A binder for this HTH arsR-type domain-containing protein from Actinomycetes faces a site of mixed chemistry: it must cover leucine-rich helices while accommodating the charged side chains and polar loop backbone around them. All structures and binding outcomes described here are computed, and none is measured in the laboratory.

Target sequence: MALFRSLGEPARLAILQRLAAGEARVVDLTGELGLAQSTVSKHLACLRDCGLVGYRAEGRQSFYALARPELLDLLRSAERVLAATGDAVALCPVYGDAAAVGS

Starting minibinder, 83 residues: GFAEVVDKVLNSNLSDRQVFTLLFILGEPFVAKGVFTYSDIKALEKRYGVNFGVEEDEEDDESILFNMARKLVKKRRELRANQ

Each candidate is built on, and compared with, the best design so far. Swaps are carried forward only where stated.

L26Y is predicted to be severely damaging. The binder's Leu26, in helix 2, rests against target Ala78, whereas the tyrosine variant cannot be placed reliably on the target. A larger ring with a polar tip may fit this nonpolar spot poorly.

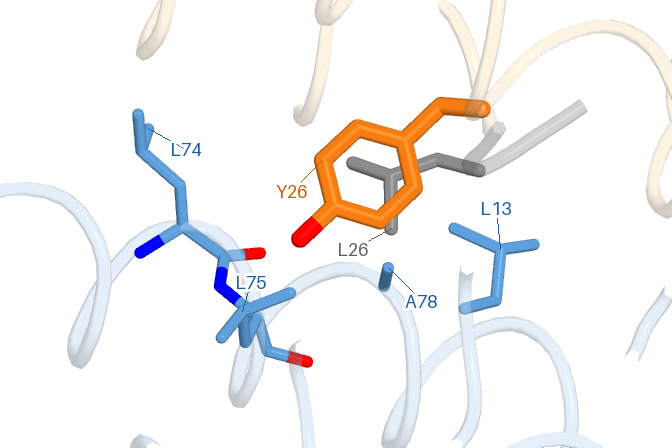
L26Y near target Leu13, Leu74, Leu75 and Ala78, with the old side chain gray, the new one orange and target residues blue. These views use one predicted model apiece and draw its polar contacts as dashes; a bond that most other predictions lack is treated as absent in the text.

T21A+V35A is predicted to be advantageous, and both swaps are kept. Binder position 21 still meets target Cys50 and Leu52, and loop position 35 still meets target Thr85. Smaller side chains apparently suffice, but the contacts neither explain the gain nor show which swap supplies it.

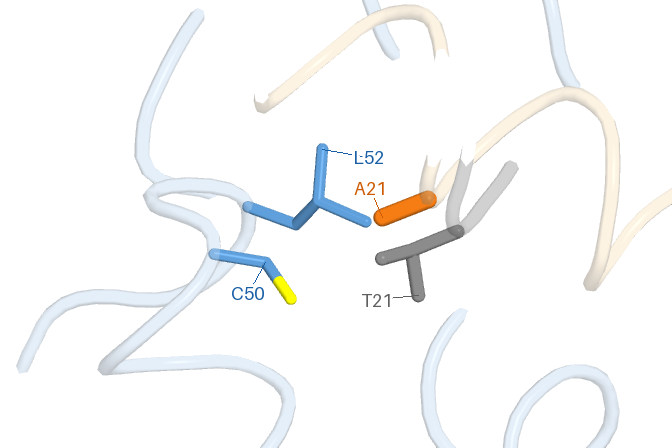
T21A beside target Cys50 and Leu52.

For F2H+V9D, the predicted effect is strongly damaging. Binder Phe2 only grazes target Val81, while Val9 lies against target Leu74; with both replaced, no dependable binding arrangement emerges. Pressing a carboxylate against leucine is a plausible cause, although the histidine may contribute.

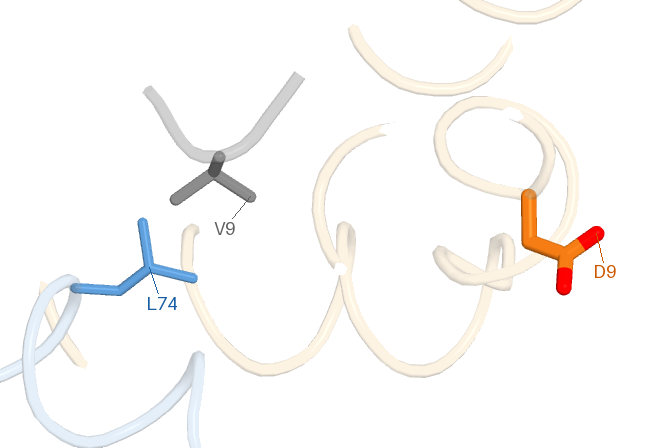
V9D, overlaid on the earlier design's pose, beside target Leu74.

K8E is predicted to be tolerated, with no clear change. The binder's lysine forms a salt bridge with target Asp73 but sits near the like charge of Arg80. Glutamate pairs with Arg80 instead and preserves the hydrogen bond to target Ser77, which suggests an even trade.

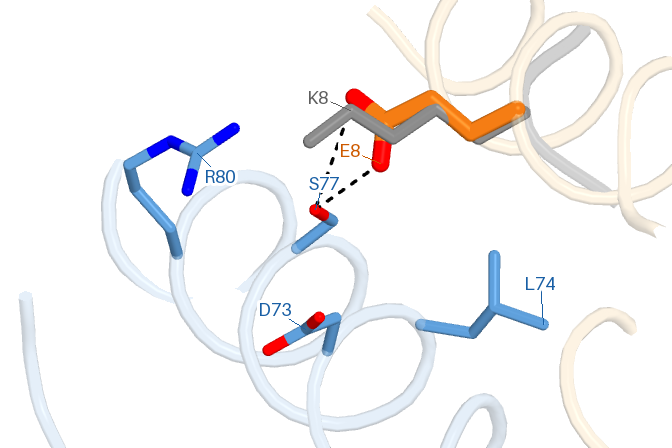
K8E among target Asp73, Leu74, Ser77 and Arg80.

The candidate K8V+G34F is predicted to be highly damaging. Valine gives up the polar bonds to target Asp73 and Ser77, and binder Val9 and Leu22 lose their hold on target Leu74. Binder position 34 makes no lasting target contact either way, but replacing a loop glycine could strain the fold, so either swap may be responsible.

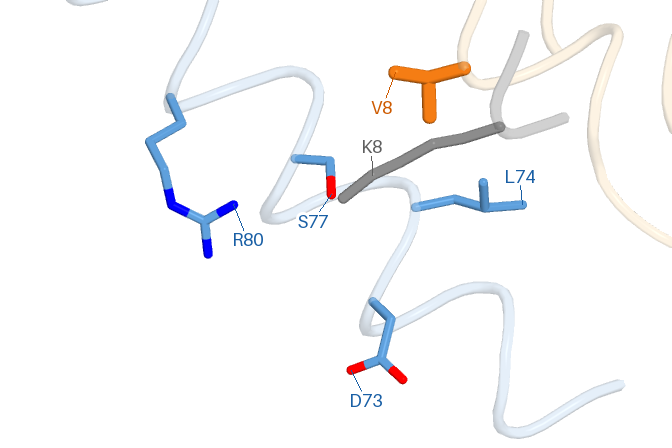
K8V among target Asp73, Leu74, Ser77 and Arg80.

P29G is predicted to be strongly advantageous and joins the best design so far. The binder's proline, within helix 2, leans on target Leu13 and Leu82; glycine only brushes target Pro10 and Leu13. However, binder Ala32 and Lys33 now reach target Pro10 and Leu82, respectively, and binder Asn13 gains a backbone hydrogen bond to target Glu70, although binder Leu22 and Leu26 lose some packing. Removing the rigid proline ring may let the helix settle differently on the surface.

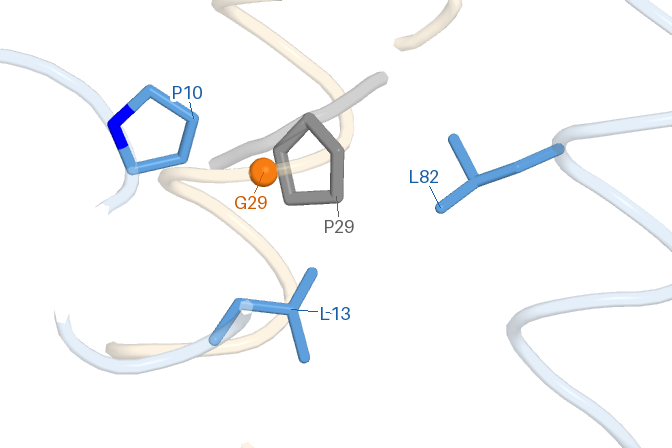
P29G near target Pro10, Leu13 and Leu82.

L14K is predicted to be severely damaging. The binder's loop residue Leu14 nestles against target Arg68, Glu70 and Leu71, with a backbone hydrogen bond to Glu70. With lysine, the binder's placement becomes uncertain, perhaps because a compact hydrophobic group gives way to a positive charge near Arg68.

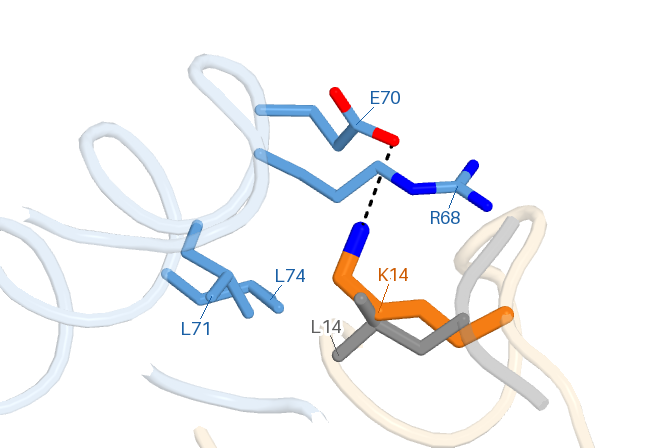
L14K near target Arg68, Glu70, Leu71 and Leu74.

The neighbouring swap N13G is predicted to be tolerated. Binder Asn13 makes a backbone hydrogen bond to target Glu70, while glycine merely skims Glu70 and Arg68. That bond therefore seems dispensable.

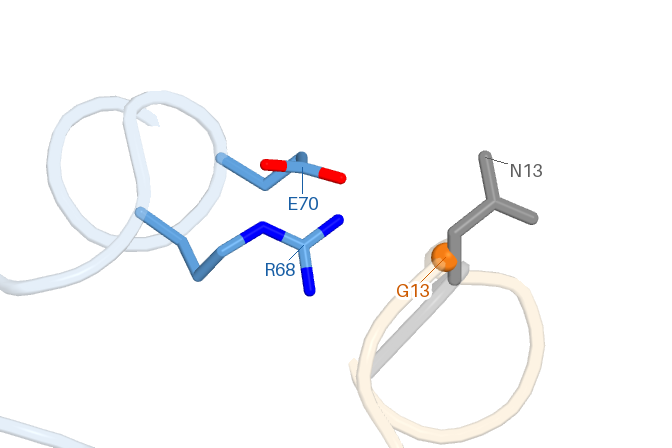
N13G beside target Arg68 and Glu70.

L14T+R17Q is predicted to be damaging. Binder Gln17 retains arginine's hydrogen bond to the backbone of target Asp49 and adds contact with Cys50. Binder Thr14, however, scarcely reaches the target's Arg68, Glu70 and Leu71, which leucine covers. This lost packing is the likelier cause, though the swaps are not separated.

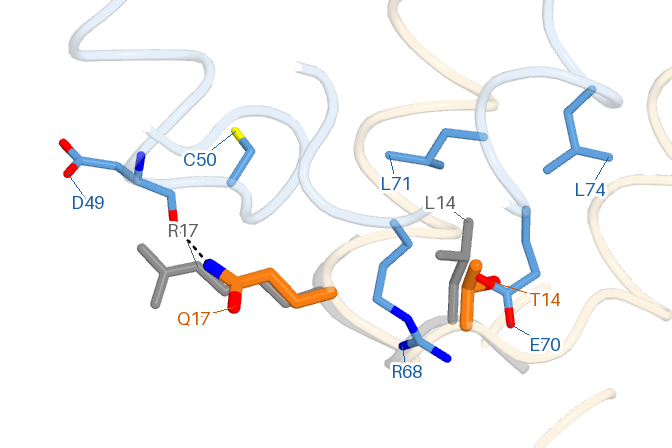
L14T+R17Q with target Asp49, Cys50, Arg68, Glu70 and Leu71.

With V5F+F66K, the predicted outcome is damaging. Binder Val5 sits on target Ala78 and Val81; phenylalanine instead covers Leu74, Ser77 and Ala78, and binder Ile25 loses target Leu16. The ring may disturb how the helices seat. Binder position 66 has no persistent target contact, but a lysine there could affect the fold.

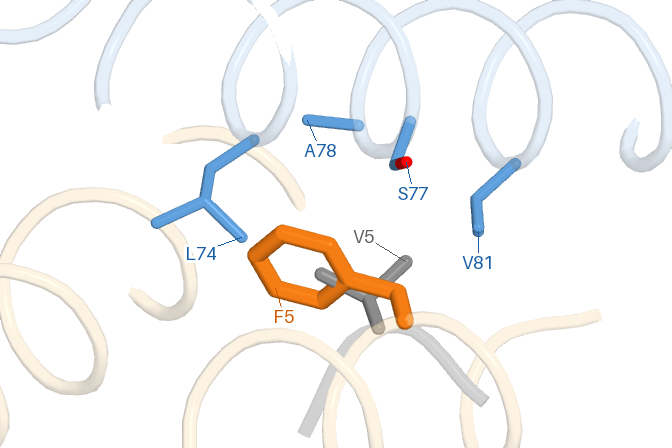
V5F near target Leu74, Ser77, Ala78 and Val81.

I25D+E62D is predicted to be tolerated, without a clear gain. Binder Ile25 lies against target Arg12, Leu13 and Leu16; aspartate keeps only Arg12 but forms a salt bridge with it, which may offset the lost hydrophobic contact. Shortening binder Glu62 removes just a faint contact with target Leu7.

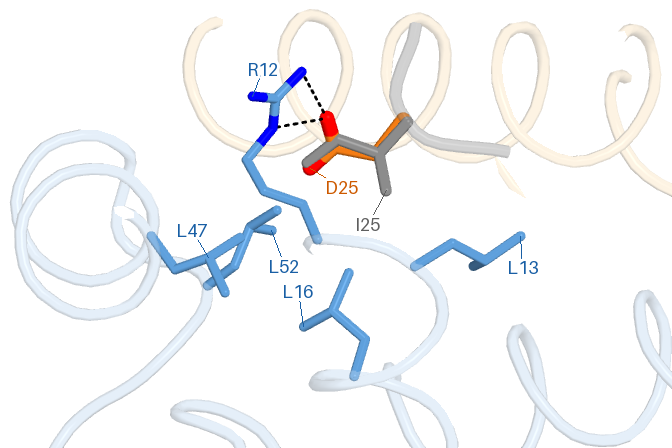
I25D near target Arg12, Leu13 and Leu16.

L14Q is predicted to be damaging. Unlike leucine, glutamine makes only glancing contact with target Arg68, Glu70 and Leu71. The binder shifts, and its Leu22 exchanges target Leu74 for Leu52. A flexible amide seems a poor substitute for leucine's nonpolar branch.

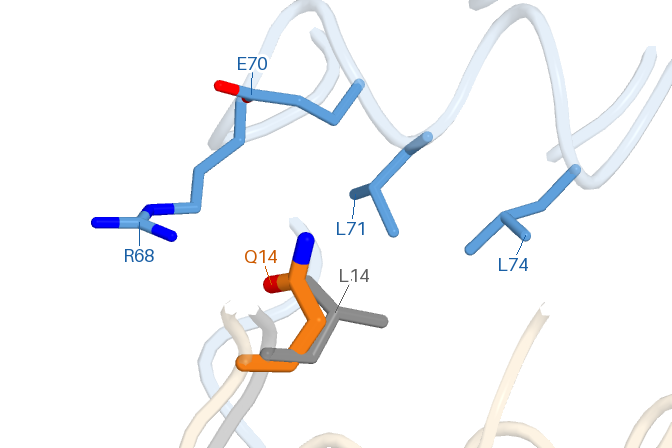
L14Q near target Arg68, Glu70, Leu71 and Leu74.

At the same position, L14D is predicted to be strongly damaging. Aspartate forms a salt bridge with target Arg68 but forfeits leucine's packing and its backbone hydrogen bond to target Glu70. The charge pair apparently cannot repay those losses.

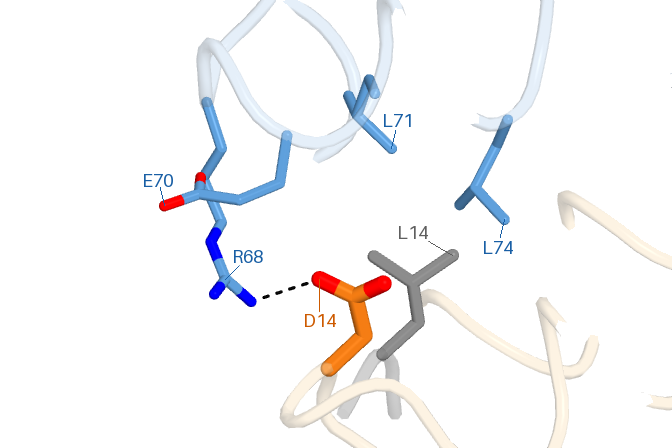
L14D near target Arg68, Glu70, Leu71 and Leu74.

The pair L14F+A32L is predicted to be damaging. Binder Phe14 still contacts target Arg68, Glu70 and Leu71, and binder Leu32 still meets target Pro10. Yet the binder moves, losing its backbone hydrogen bonds to Glu70 and the contact between its Ile25 and target Leu16. Extra bulk at either position could be the cause.

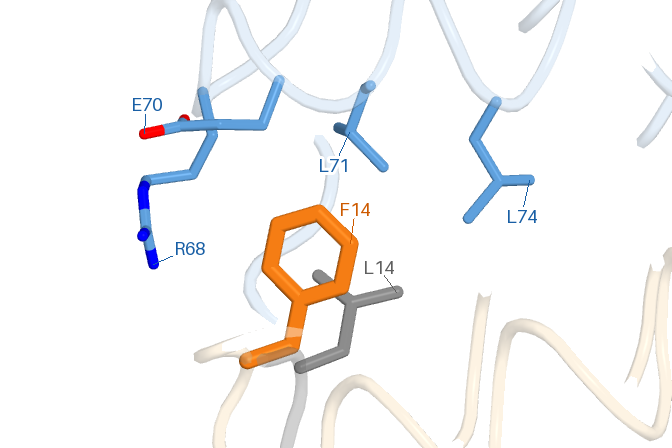
L14F near target Arg68, Glu70, Leu71 and Leu74.

Q18Y is predicted to be highly damaging. Binder Gln18, in helix 2, hydrogen-bonds to the backbone of target Gly51 and fits against Gly51 and Leu52. Tyrosine touches target Gly51 and Arg68 but makes no such bond, suggesting that this loop needs the reach and geometry of glutamine's amide.

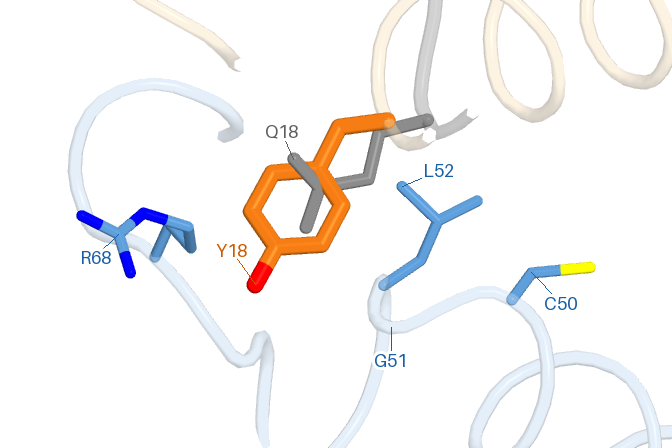
Q18Y near target Cys50, Gly51, Leu52 and Arg68.

For F24Y+L26Y, the predicted effect is severely damaging. Binder Tyr24 picks up a faint contact with target Arg12, and Tyr26 presses on target Leu13, Leu75 and Ala78, which leucine only grazes. Meanwhile, binder Lys8 loses its bond to target Ser77, and binder Leu22 leaves target Leu74. Together with the result for L26Y alone, this suggests that the ring at position 26 crowds the interface.

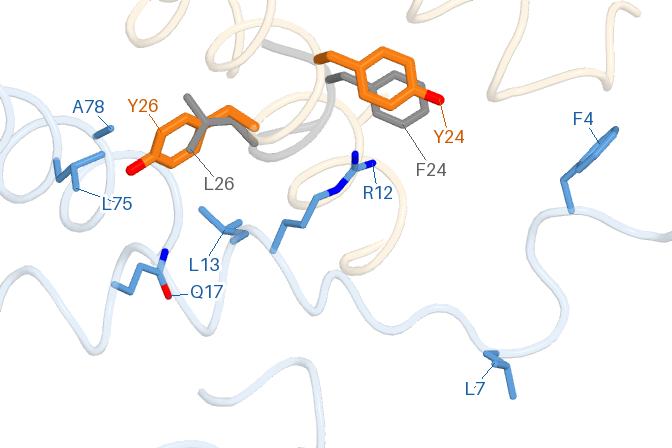
F24Y+L26Y with target Arg12, Leu13, Leu75 and Ala78.

D61T is predicted to be advantageous and is carried forward. Binder Asp61, in helix 4, has no stable target partner, whereas threonine hydrogen-bonds to the backbone of target Arg5 and rests on Leu7. Binder Val31, Thr37 and Ile41 also gain contacts with target Ser6, Leu3 and Phe4, respectively. Threonine offers both a hydroxyl and a methyl group, which plausibly suits this stretch of accessible backbone and nonpolar side chains.

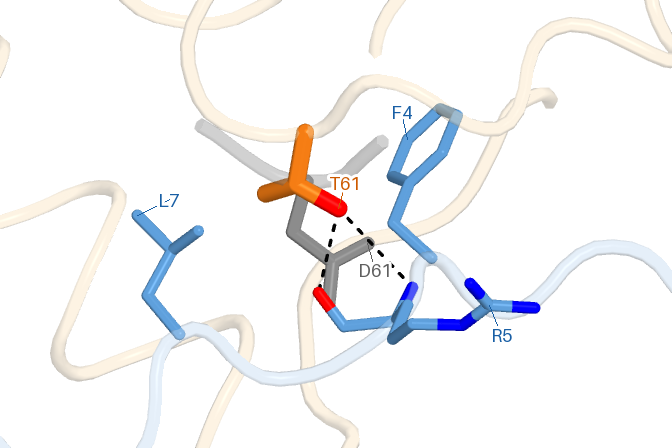
D61T near target Phe4, Arg5 and Leu7.

R17N is predicted to be tolerated, changing little. In the best design so far, binder Arg17 forms a salt bridge with target Asp49 and a hydrogen bond to its backbone; asparagine hardly reaches Asp49 or Cys50. These polar bonds seem to add little net benefit, perhaps because water competes for them.

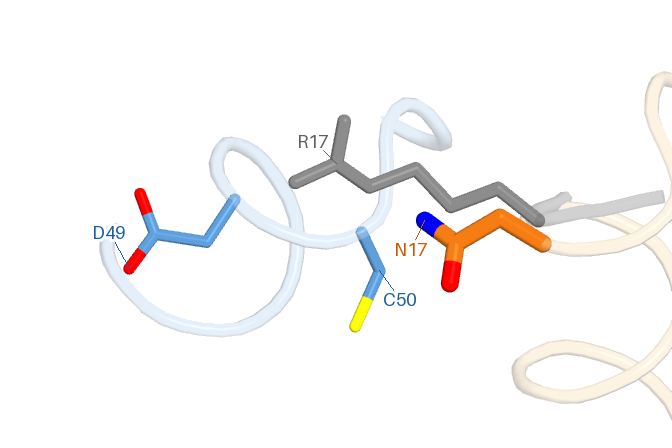
R17N beside target Asp49 and Cys50.

The best design overall carries T21A+P29G+V35A+D61T. This combination is predicted to be strongly advantageous relative to the start, and its interface is modelled with confidence.

Final sequence: GFAEVVDKVLNSNLSDRQVFALLFILGEGFVAKGAFTYSDIKALEKRYGVNFGVEEDEEDTESILFNMARKLVKKRRELRANQ

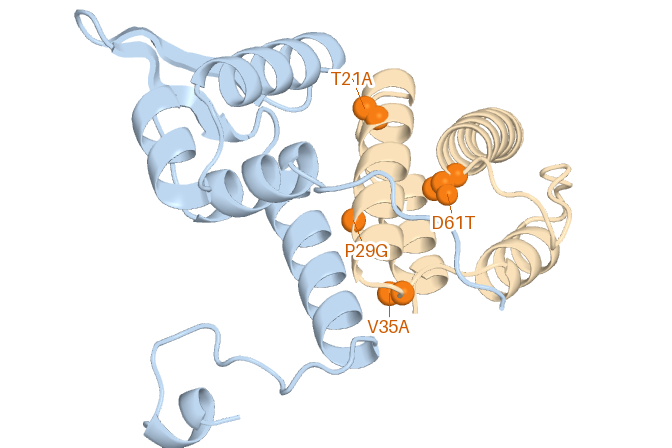
The final complex, with the target pale blue, the binder pale orange and side chains that differ from the start as orange spheres.

Against this target, the predictions favor a closely fitted nonpolar face: binder Val5, Val9, Leu22 and Phe30 cover the target helix from Leu74 to Leu82. The clearest preferences are for leucine at binder position 14, against target Arg68, Glu70 and Leu71, and glutamine at position 18, bonded to the backbone of target Gly51. They also favor glycine over proline at binder position 29, threonine at 61 to engage the target's N-terminal stretch, and alanines at 21 and 35, judged only as a pair.

Binder positions 13 and 17 allow some latitude, and acidic side chains are accepted at 8 and 25, where each finds a target arginine. The predictions argue against polar or charged residues at binder position 14, even with a salt bridge, and against tyrosine at 18 or 26. On the weaker evidence of paired swaps, they also discourage aspartate at 9, valine at 8 and added bulk at 5, 14, 32 or 34.